Student: The target is a bacterial phosphate ABC transporter substrate-binding protein: MIVNKENAVTELSKREIIDLYMGRNLYFPDGKLALRLDHPPTSEEREQFYQSLVKKTVAQVNAYWAKLLFTGRATPPMLMGNSNQVLDTIRNNRNAIGYIDEADLDQSVKVVGRVD

The starting antibody Fv, numbered sequentially along each chain, is: VH: EVQLQESGPSLVKPSQTLSLTCSVTGDSNKYVSWSWIRKFPGNKLEYMGYIIGETKRKYHPSLKSRISITRDTSKNQYYLQLNSVTTEDTATYYCARDDLDYWGQGTSVTVSS VL: DIVLTQSPATLSVTPGDSVSLSCRASQSVGRHLHWYQQKSHESPRLLIKYATTSESGIPSRFSGSGSGTDFTLSINSVETEDFGMYFCQQSNNSLSTFGGGTKLEIK

This is the structural model for those sequences.
């Protein structure tokens, strides 16, 4: 899990990450609204992330969000095109949060948690 | 708090390999970047490269063919190797953490016959 | 490669003067521009991060401004301990680079 370098958050628990990405909480622990970033539905990154985070397939996550959108309570994470766009969005937005593979990690962002 | 200390030889002969060690205390986070920087005579700084995570490294293009940055997680140490040195590699070498908020004291290296 | 051009190369002042140091980037670095002080025989010290944010423990007489390609470090009422080298550094999505430095010296 990666955030902007200027974000005050230094660490998020797996529970906090689940609550953010599944729409149960919209805020970082410091009370700032999180801009949640997601990978394309067909990507390995998205499949691996939700399997590790909540043990669900992409199809199951899509069904979850379809149900939640029906109630009008929350919107899904914002779709990015690839890992480079995730990194770019995080560098330019202090309240953005995303996930990437370690092989794509660079010094321009801050790691605040891991989802194994 | 966080402390960094460079160590290694102060004199290296041309064509040899320069090997330096950065010993870190007070932080062992491998998911921040760890950098090597050098200051030439004449007060010019050069960012040599960094290591982050298990395998990610990035090097200055002019050094890419002869630089290697590695780590030993068990010792909390970071290493710089610079192959085929010349007198132009004479500098003070620093290691630094992530946002360059913590620097070592620096180690002076002279390349001379 | 992002080139940072610092000006002037040398700035000679009397203690109590106010000064401005310039850093210009060859392409936009957004807010990812940082300022360092280095005195003789010392390691560089971070003064200002992300163009405008003072590092903890830095005297209030130091301030930063700018974004994109043009950045300024301002020192209100220079003190004798402020003489030395000043460097800008960019940390935008490429490999980091340093400017050529500005030497602040007593007149």
């Amino acid at each position: 899990m990666i955030v902007n370098k200027e974000n005050a958050v230094t660490e998020l628990s797996k529970r906090e990450i689940i609550d953010l990405y599944m729409g149960r909480n919209l805020y970082f622990p410091d009370g700032k609204l999180a801009l949640r970033l997601d990978h394309p539905p067909t990507s390995e990154e998205r499949e691996q992330f939700y399997q590790s985070l909540v043990k669900k397939t992409v199809a199951q996550v899509n069904a979850y969000w379809a149900k939640l959108l029906f109630t009008g309570r929350a919107t899904p994470p914002m779709l990015m095109g690839n890992s480079n766009q995730v990194l770019d969005t995080i560098r330019n937005n202090r309240n953005a949060i995303g996930y990437i593979d370690e092989a794509d990690l660079d010094q321009s962002v801050k790691v605040v948690g891991r989802v194994d | 708090e966080v402390q960094l200390q460079e160590s290694g030889p102060s004199l290296v002969k041309p064509s040899q390999t320069l090997s330096l060690t950065c010993s870190v205390t007070g932080d062992s986070n491998k998911y921040v970047s760890w950098s090597w920087i050098r200051k030439f005579p004449g007060n010019k700084l050069e960012y040599m490269g960094y290591i982050i995570g298990e395998t990610k490294r990035k090097y200055h293009p002019s050094l890419k063919s002869r630089i290697s940055i590695t780590r030993d997680t068990s010792k909390n140490q970071y290493y710089l190797q610079l192959n085929s040195v010349t007198t132009e590699d004479t500098a003070t070498y620093y290691c630094a953490r992530d946002d360059l908020d913590y620097w070592g004291q620096g180690t002076s290296v002279t390349v001379s016959s | 490669d992002i080139v940072l051009t610092q000006s002037p190369a040398t700035l000679s002042v009397t203690p109590g003067d106010s000064v401005s140091l310039s850093c210009r980037a060859s392409q936009s670095v957004g807010r990812h521009l940082h300022w360092y002080q280095q005195k003789s025989h010392e390691s560089p010290r971070l003064l200002i991060k992300y163009a405008t944010t003072s590092e903890s423990g830095i005297p209030s007489r130091f301030s930063g401004s700018g974004s994109g390609t043009d950045f300024t470090l301002s020192i209100n009422s220079v003190e004798t301990e402020d003489f030395g080298m000043y460097f800008c550094q960019q940390s935008n999505n490429s490999l980091s680079t340093f400017g050529g430095g500005t030497k602040l010296e007593i007149k």

Where do they meet?

Tutor: The heavy chain covers the target's stretch from Glu102 to Gln107, plus Val111 and Arg114, and its CDR-H3 aspartates pair with target Lys5. The light chain meets target Lys5, Glu6 and Arg91. All structures and effects here are a model's estimates of the interface, not measurements.

Student: What does heavy Ser33Asn + Glu54Tyr + Lys56Ile + light Asn93Asp do?

Tutor: Predicted affinity is much lower. Heavy Asn33 loses serine's hydrogen bond to target Gln107, and heavy Tyr54 lets go of target Glu102. Heavy Ile56 trades a hydrogen bond to the target backbone for packing, while light Asp93 leaves target Arg91. The start remains the working design.

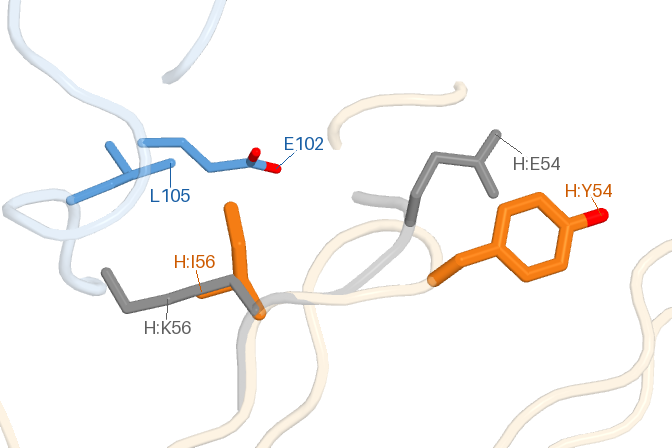
Heavy Lys56Ile and Glu54Tyr near target Glu102 and Leu105, with old side chains gray, new ones orange and target residues blue. In every panel, a dashed line is a polar contact in that particular model; some don't hold up in repeat predictions, and the text doesn't count them.

Student: And heavy Ser33Asp + Tyr50Gln + Ile52Val + light Tyr50Thr?

Tutor: This mutant is far less likely to bind, by the model, which cannot place it reliably. The two tyrosines lay against target Gln107, Lys5 and Glu6, and heavy Ile52 against target Leu105 and Asp106. Shrinking all three plausibly removes too much packing surface.

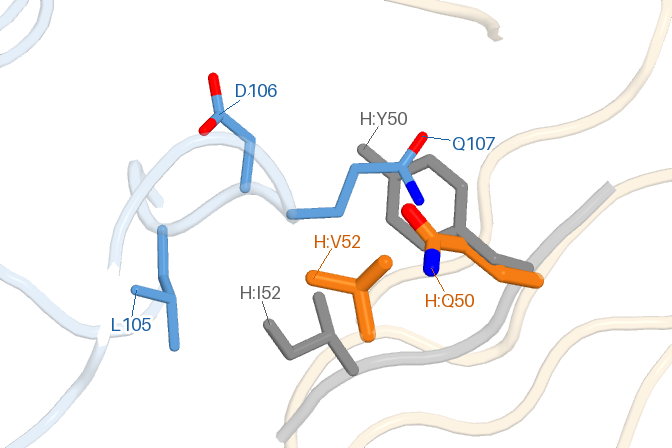
Heavy Ile52Val and Tyr50Gln, overlaid on the earlier pose beside target Leu105, Asp106 and Gln107.

Student: What about heavy Tyr31Ile + Tyr50Phe + Thr55Ser + light Ser96Ala?

Tutor: It underperforms badly in silico, with no trustworthy pose. Heavy Tyr31, in CDR-H1, hydrogen-bonded to target Glu102 and Arg114 and rested on Val111. Isoleucine offers neither ring nor hydroxyl, making it a suspect, though heavy position 50 loses a hydroxyl too.

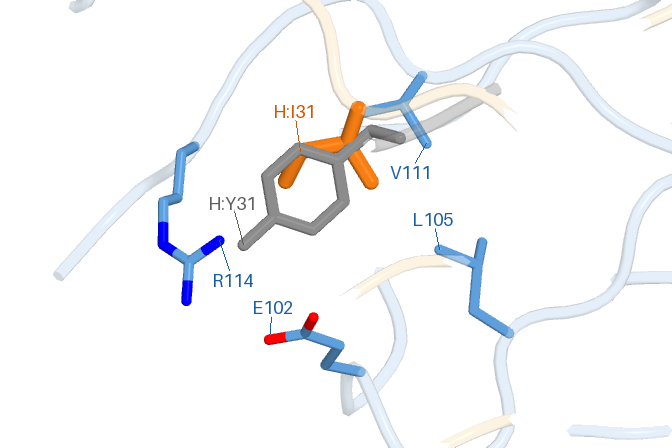
Heavy Tyr31Ile near target Glu102, Leu105, Val111 and Arg114.

Student: How does heavy Asp99Glu + light Arg31Lys + Tyr50Thr fare?

Tutor: The modelled interface deteriorates sharply, leaving the placement uncertain. Heavy Asp99 and light Arg31 made salt bridges to target Lys5 and Glu6, and light Tyr50 covered both. The charges are preserved, so altered reach or the missing ring may be responsible.

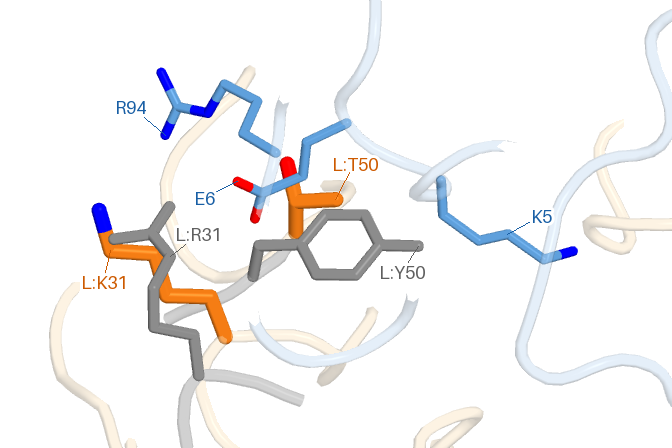
Light Arg31Lys and Tyr50Thr near target Lys5, Glu6 and Arg94.

Student: Suppose we take heavy Glu54Arg + Arg57Pro + light Ser54Leu + Asn93Gly?

Tutor: Predicted affinity is about the same. Heavy position 54 hydrogen-bonds to target Glu102 through its backbone, which survives the charge reversal. Heavy 57 and light 54 make no lasting contact, and light Gly93 gives up packing on target Arg91 without evident cost. The working design stays.

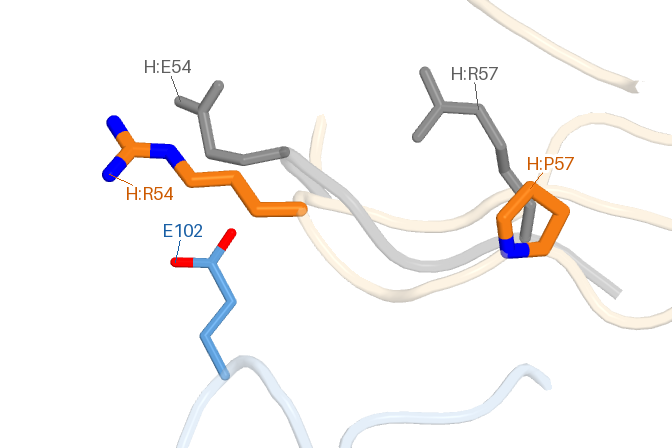
Heavy Glu54Arg and Arg57Pro, shown with target Glu102.

Student: What happens with heavy Ser33Tyr + Glu54Asn + Thr55Arg + light Arg31Asn?

Tutor: A predicted loss. Heavy Tyr33 reaches the backbone of target Asp106 and Val109 but gives up serine's bond to Gln107, and heavy Asn54 leaves target Glu102. Heavy Arg55 brings positive charge near target Arg114, while light Asn31 reduces the salt bridge with target Glu6 to a hydrogen bond. Poorer charge matching may outweigh the new contacts.

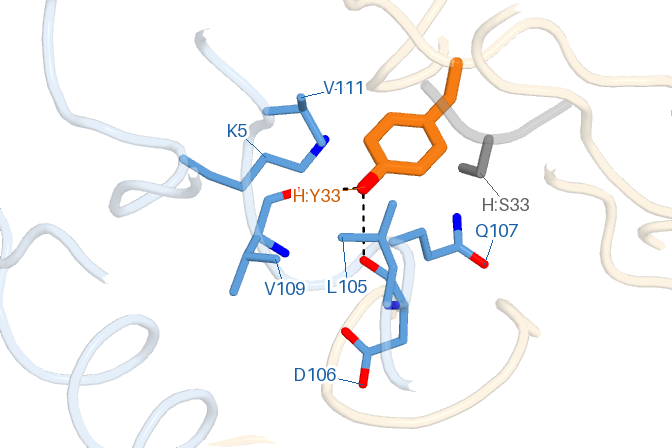
Heavy Ser33Tyr among target Asp106, Gln107 and Val109.

Student: And just heavy Ser33Asn + light Asn93Asp?

Tutor: The pair underperforms in silico, though less than when combined with heavy Glu54Tyr + Lys56Ile. Heavy Asn33 no longer holds target Gln107, and light Asp93 moves off target Arg91. Since light position 93 tolerated glycine, I suspect the lost serine or the added negative charge.

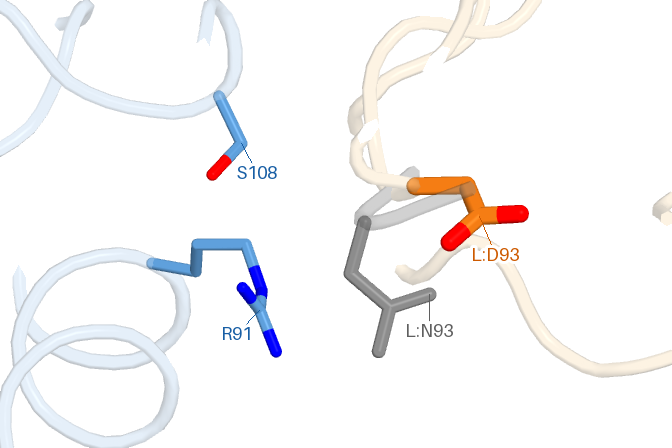
Light Asn93Asp with target Arg91 and Ser108.

Student: What of heavy Glu54Tyr + light Arg31Leu + His32Gln + Tyr50Leu?

Tutor: The predicted loss is large, and no dependable pose emerges. Light Arg31 paired with target Glu6, light His32 bonded to the backbone of target Arg91, and light Tyr50 covered target Lys5 and Glu6. Leucines probably suit this charged patch poorly, although heavy Tyr54 may contribute.

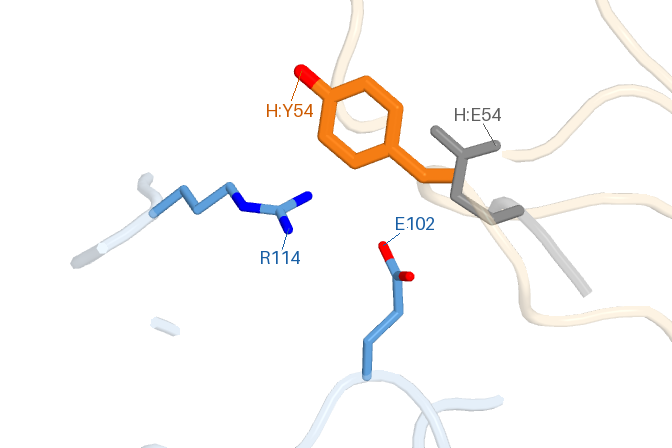
Heavy Glu54Tyr near target Glu102 and Arg114.

Student: How about heavy Gly53Leu + light Thr52Ser + Asn92Tyr + Ser96Tyr?

Tutor: The modelled interface improves, and this becomes the working design. Three small residues that only grazed the target now pack against it: heavy Leu53 on target Glu102 and Leu105, and, in CDR-L3, light Tyr92 on target Arg91 and light Tyr96 on target Gln107. Light Ser52 stays out of contact. Aromatic rings lie well along long polar side chains, and the added surface seems to outweigh heavy Glu54 releasing target Glu102 and heavy Tyr31 losing its bond to target Arg114.

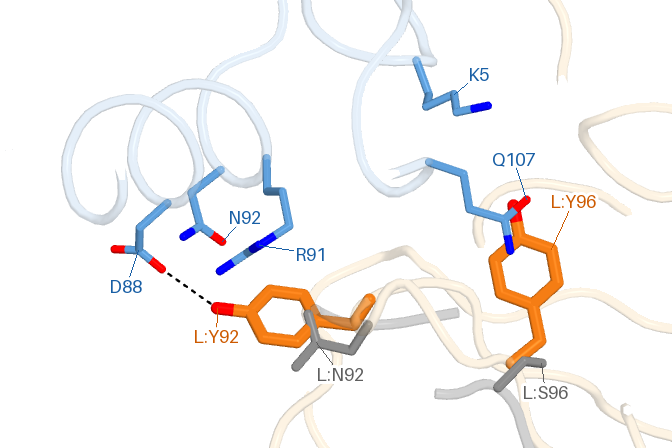
Light Asn92Tyr and Ser96Tyr near target Arg91, Asn92 and Gln107.

Student: From there, heavy Tyr31His + Ser35Asn + Tyr50Arg + light Arg31Tyr?

Tutor: Predicted affinity falls steeply, and the model settles on no pose. Heavy Tyr31 lay along target Val111 to Arg114, heavy Tyr50 held target Gln107, and light Arg31 paired with target Glu6. A smaller ring, a charge beside the glutamine and a forfeited salt bridge could each hurt.

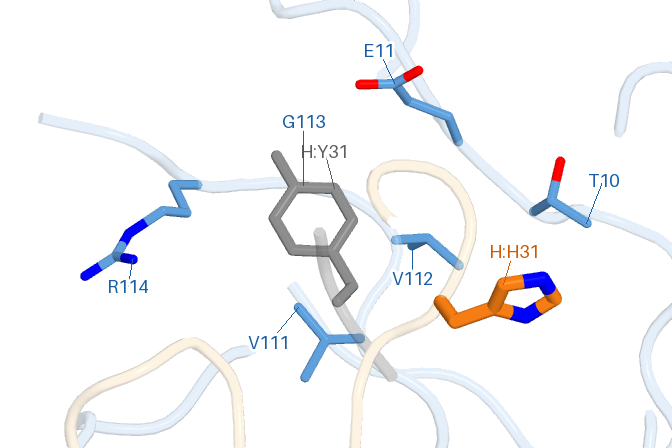
Heavy Tyr31His, overlaid on the earlier pose beside target Glu11, Val111 and Arg114.

Student: And heavy Ser33Ile + Tyr50Gln + Lys56Ile + light Tyr96Lys?

Tutor: By the model, it is much less likely to bind, and its position is unresolved. Heavy Ser33, heavy Tyr50 and light Tyr96 all held target Gln107, so two rings and a hydrogen-bonding serine vanish around one residue. Heavy Ile56 also cannot repeat lysine's bond to the backbone of target Ala103.

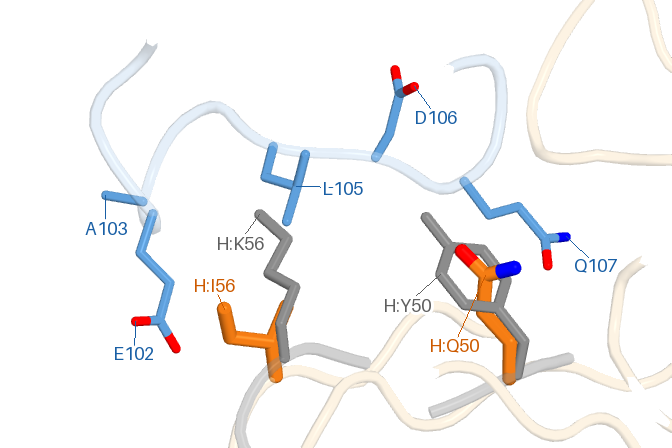
Heavy Lys56Ile and Tyr50Gln, overlaid on the earlier pose beside target Ala103, Leu105 and Gln107.

Student: What does light Gly30Ser + Ser91Gly do?

Tutor: It outperforms the working design in silico and replaces it. Light Ser30 just brushes target Arg91 and Asn92, and light Gly91 loses a faint contact with target Ser108. Their neighbours gain, however: light Tyr50 and Tyr96 bond to the backbone of target Lys5 and Gln107 respectively, and light Tyr92 packs against target Asn92. Perhaps the loops settle more snugly.

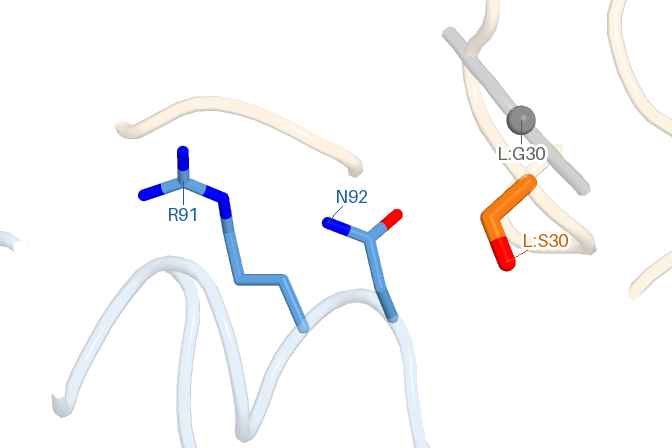
Light Gly30Ser beside target Arg91 and Asn92.

Student: What about heavy Thr55Lys + light Ala51Gly + Ser54Leu + Ser94Gly?

Tutor: The prediction hardly moves, so nothing is carried forward. Light Gly94 loosens serine's hold on target Asp106 and Gln107, and heavy Ser33 loses its bond to target Gln107. Meanwhile heavy Lys55 bonds through its backbone to target Glu102, and light Asn93 to target Arg91. These shifts may cancel.

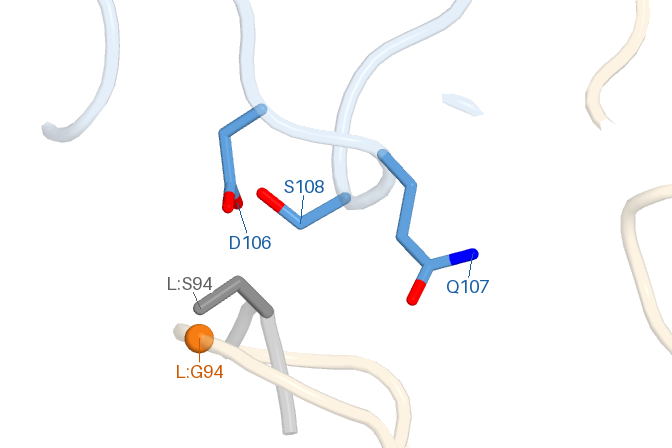
Light Ser94Gly near target Asp106, Gln107 and Ser108.

Student: And heavy Thr55Lys + light Ala51Gly alone?

Tutor: Predicted affinity is essentially unchanged. Neither position keeps contact with the target, before or after, which probably explains the tolerance. Light Tyr96 drops its bond to the backbone of target Gln107 without apparent penalty, and the working design stands.

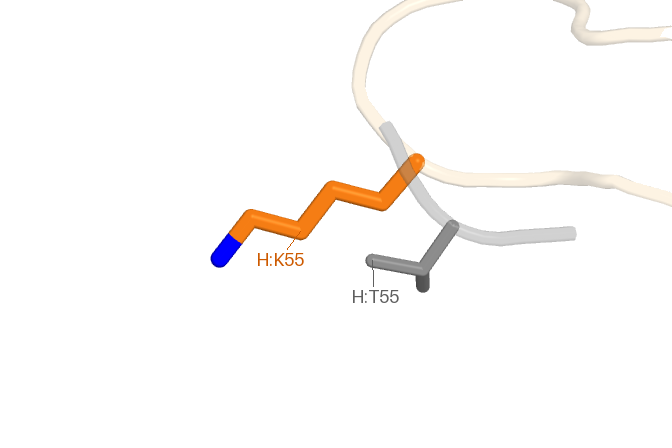
Heavy Thr55Lys, with no target residue close enough to draw.

Student: How does heavy Lys30Glu + light His32Arg + Glu55Val + Ser94Ala compare?

Tutor: The modelled interface deteriorates. Heavy Glu30 forfeits lysine's salt bridge to target Glu102, while light Val55 stays out of contact and light Ala94 keeps serine's contacts. Light Arg32 retains histidine's bond to the backbone of target Arg91 and adds contacts with Lys5 and Ser108, but light Tyr92 comes off target Arg91 and Asn92. The longer arginine may be crowding that ring.

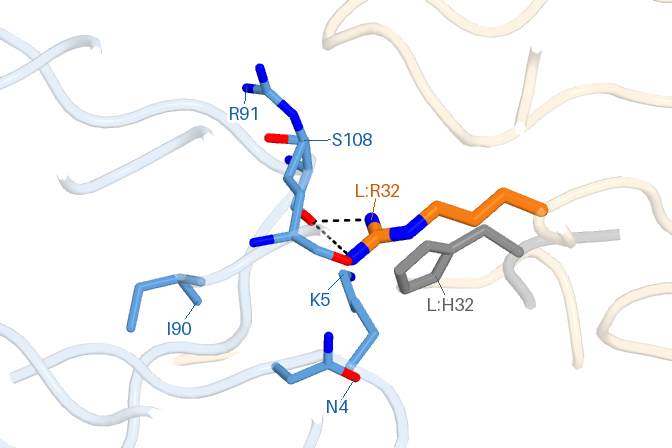
Light His32Arg among target Lys5, Arg91 and Ser108.

Student: And heavy Lys30Glu + Ile52Leu + light Asn93Ser?

Tutor: A predicted gain, giving a new working design. Heavy Glu30 switches partners, forming a salt bridge with target Arg114, though it sits near the like-charged Glu102. Heavy Leu52 packs against target Leu105 and Asp106, which isoleucine had come to merely skim. Light Ser93, like asparagine, only brushes target Ser108. Heavy Glu30 also appeared in a losing mutant, so leucine's different branching may matter, but neither mutation is isolated.

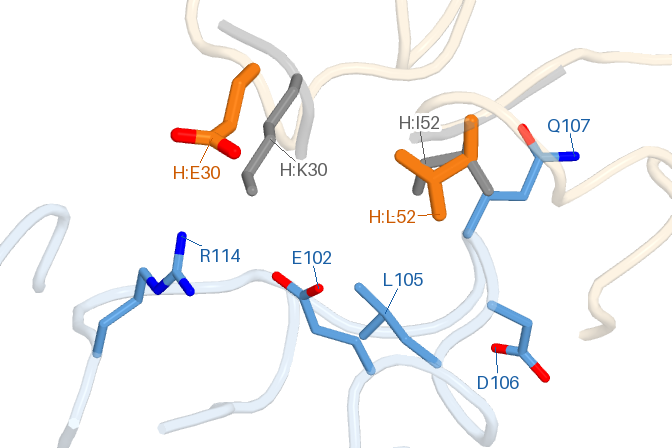
Heavy Ile52Leu and Lys30Glu near target Glu102, Leu105, Asp106 and Arg114.

Student: What happens with heavy Tyr31Leu + light Tyr96Trp?

Tutor: It is far less likely to bind, by the model. Heavy Leu31 still packs on target Val111 and Arg114 but cannot make tyrosine's hydrogen bonds to Glu102 and Arg114. Light Trp96 stays against target Gln107 yet loses the bonds to its backbone and to Lys5. Heavy Glu30's salt bridge goes too. Packing alone seems a poor substitute for a ring bearing a hydroxyl.

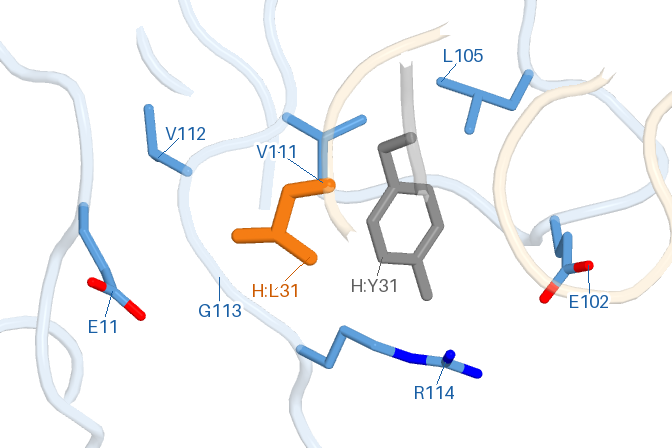
Heavy Tyr31Leu near target Glu102, Val111 and Arg114.

Student: Which design comes out best overall?

Tutor: The one carrying heavy Lys30Glu + Ile52Leu + Gly53Leu + light Gly30Ser + Thr52Ser + Ser91Gly + Asn92Tyr + Asn93Ser + Ser96Tyr. Its predicted affinity is far higher than the start's, and the model is confident of its interface.

Its sequence is: VH: EVQLQESGPSLVKPSQTLSLTCSVTGDSNEYVSWSWIRKFPGNKLEYMGYILLETKRKYHPSLKSRISITRDTSKNQYYLQLNSVTTEDTATYYCARDDLDYWGQGTSVTVSS VL: DIVLTQSPATLSVTPGDSVSLSCRASQSVSRHLHWYQQKSHESPRLLIKYASTSESGIPSRFSGSGSGTDFTLSINSVETEDFGMYFCQQGYSSLYTFGGGTKLEIK

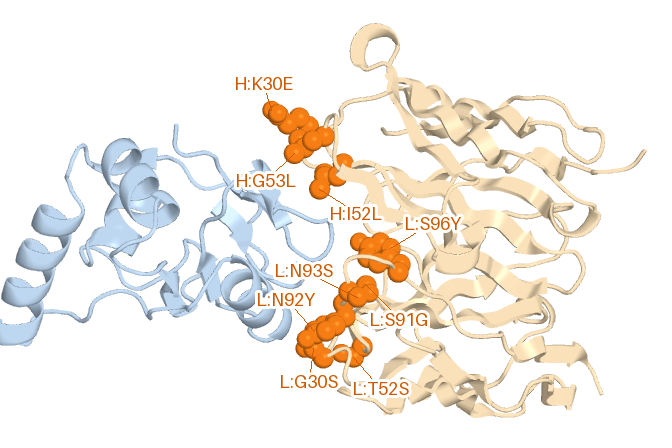
The whole final complex, with the target pale blue, the binder pale orange and side chains that differ from the start as orange spheres.

Student: So what does this target want from a binder?

Tutor: The predictions favor surrounding target Gln107 with rings and hydroxyls: heavy Ser33, Tyr47 and Tyr50, and light Tyr96. They favor heavy Tyr31 between target Glu102 and Arg114, leucines at heavy 52 and 53 along target Glu102 to Asp106, and heavy Lys56 bonding to the backbone there. Target Lys5 and Glu6 suit opposite charges, from heavy Asp98 and Asp99 and light Arg31, with light Tyr50 lying across them. Target Arg91 suits light His32 at its backbone and light Tyr92 against its side.

Avoid replacing the contacting tyrosines, heavy Ser33 or light Arg31, since every such mutant shows a predicted loss. The mutations come in groups, though, so each position's share remains an inference.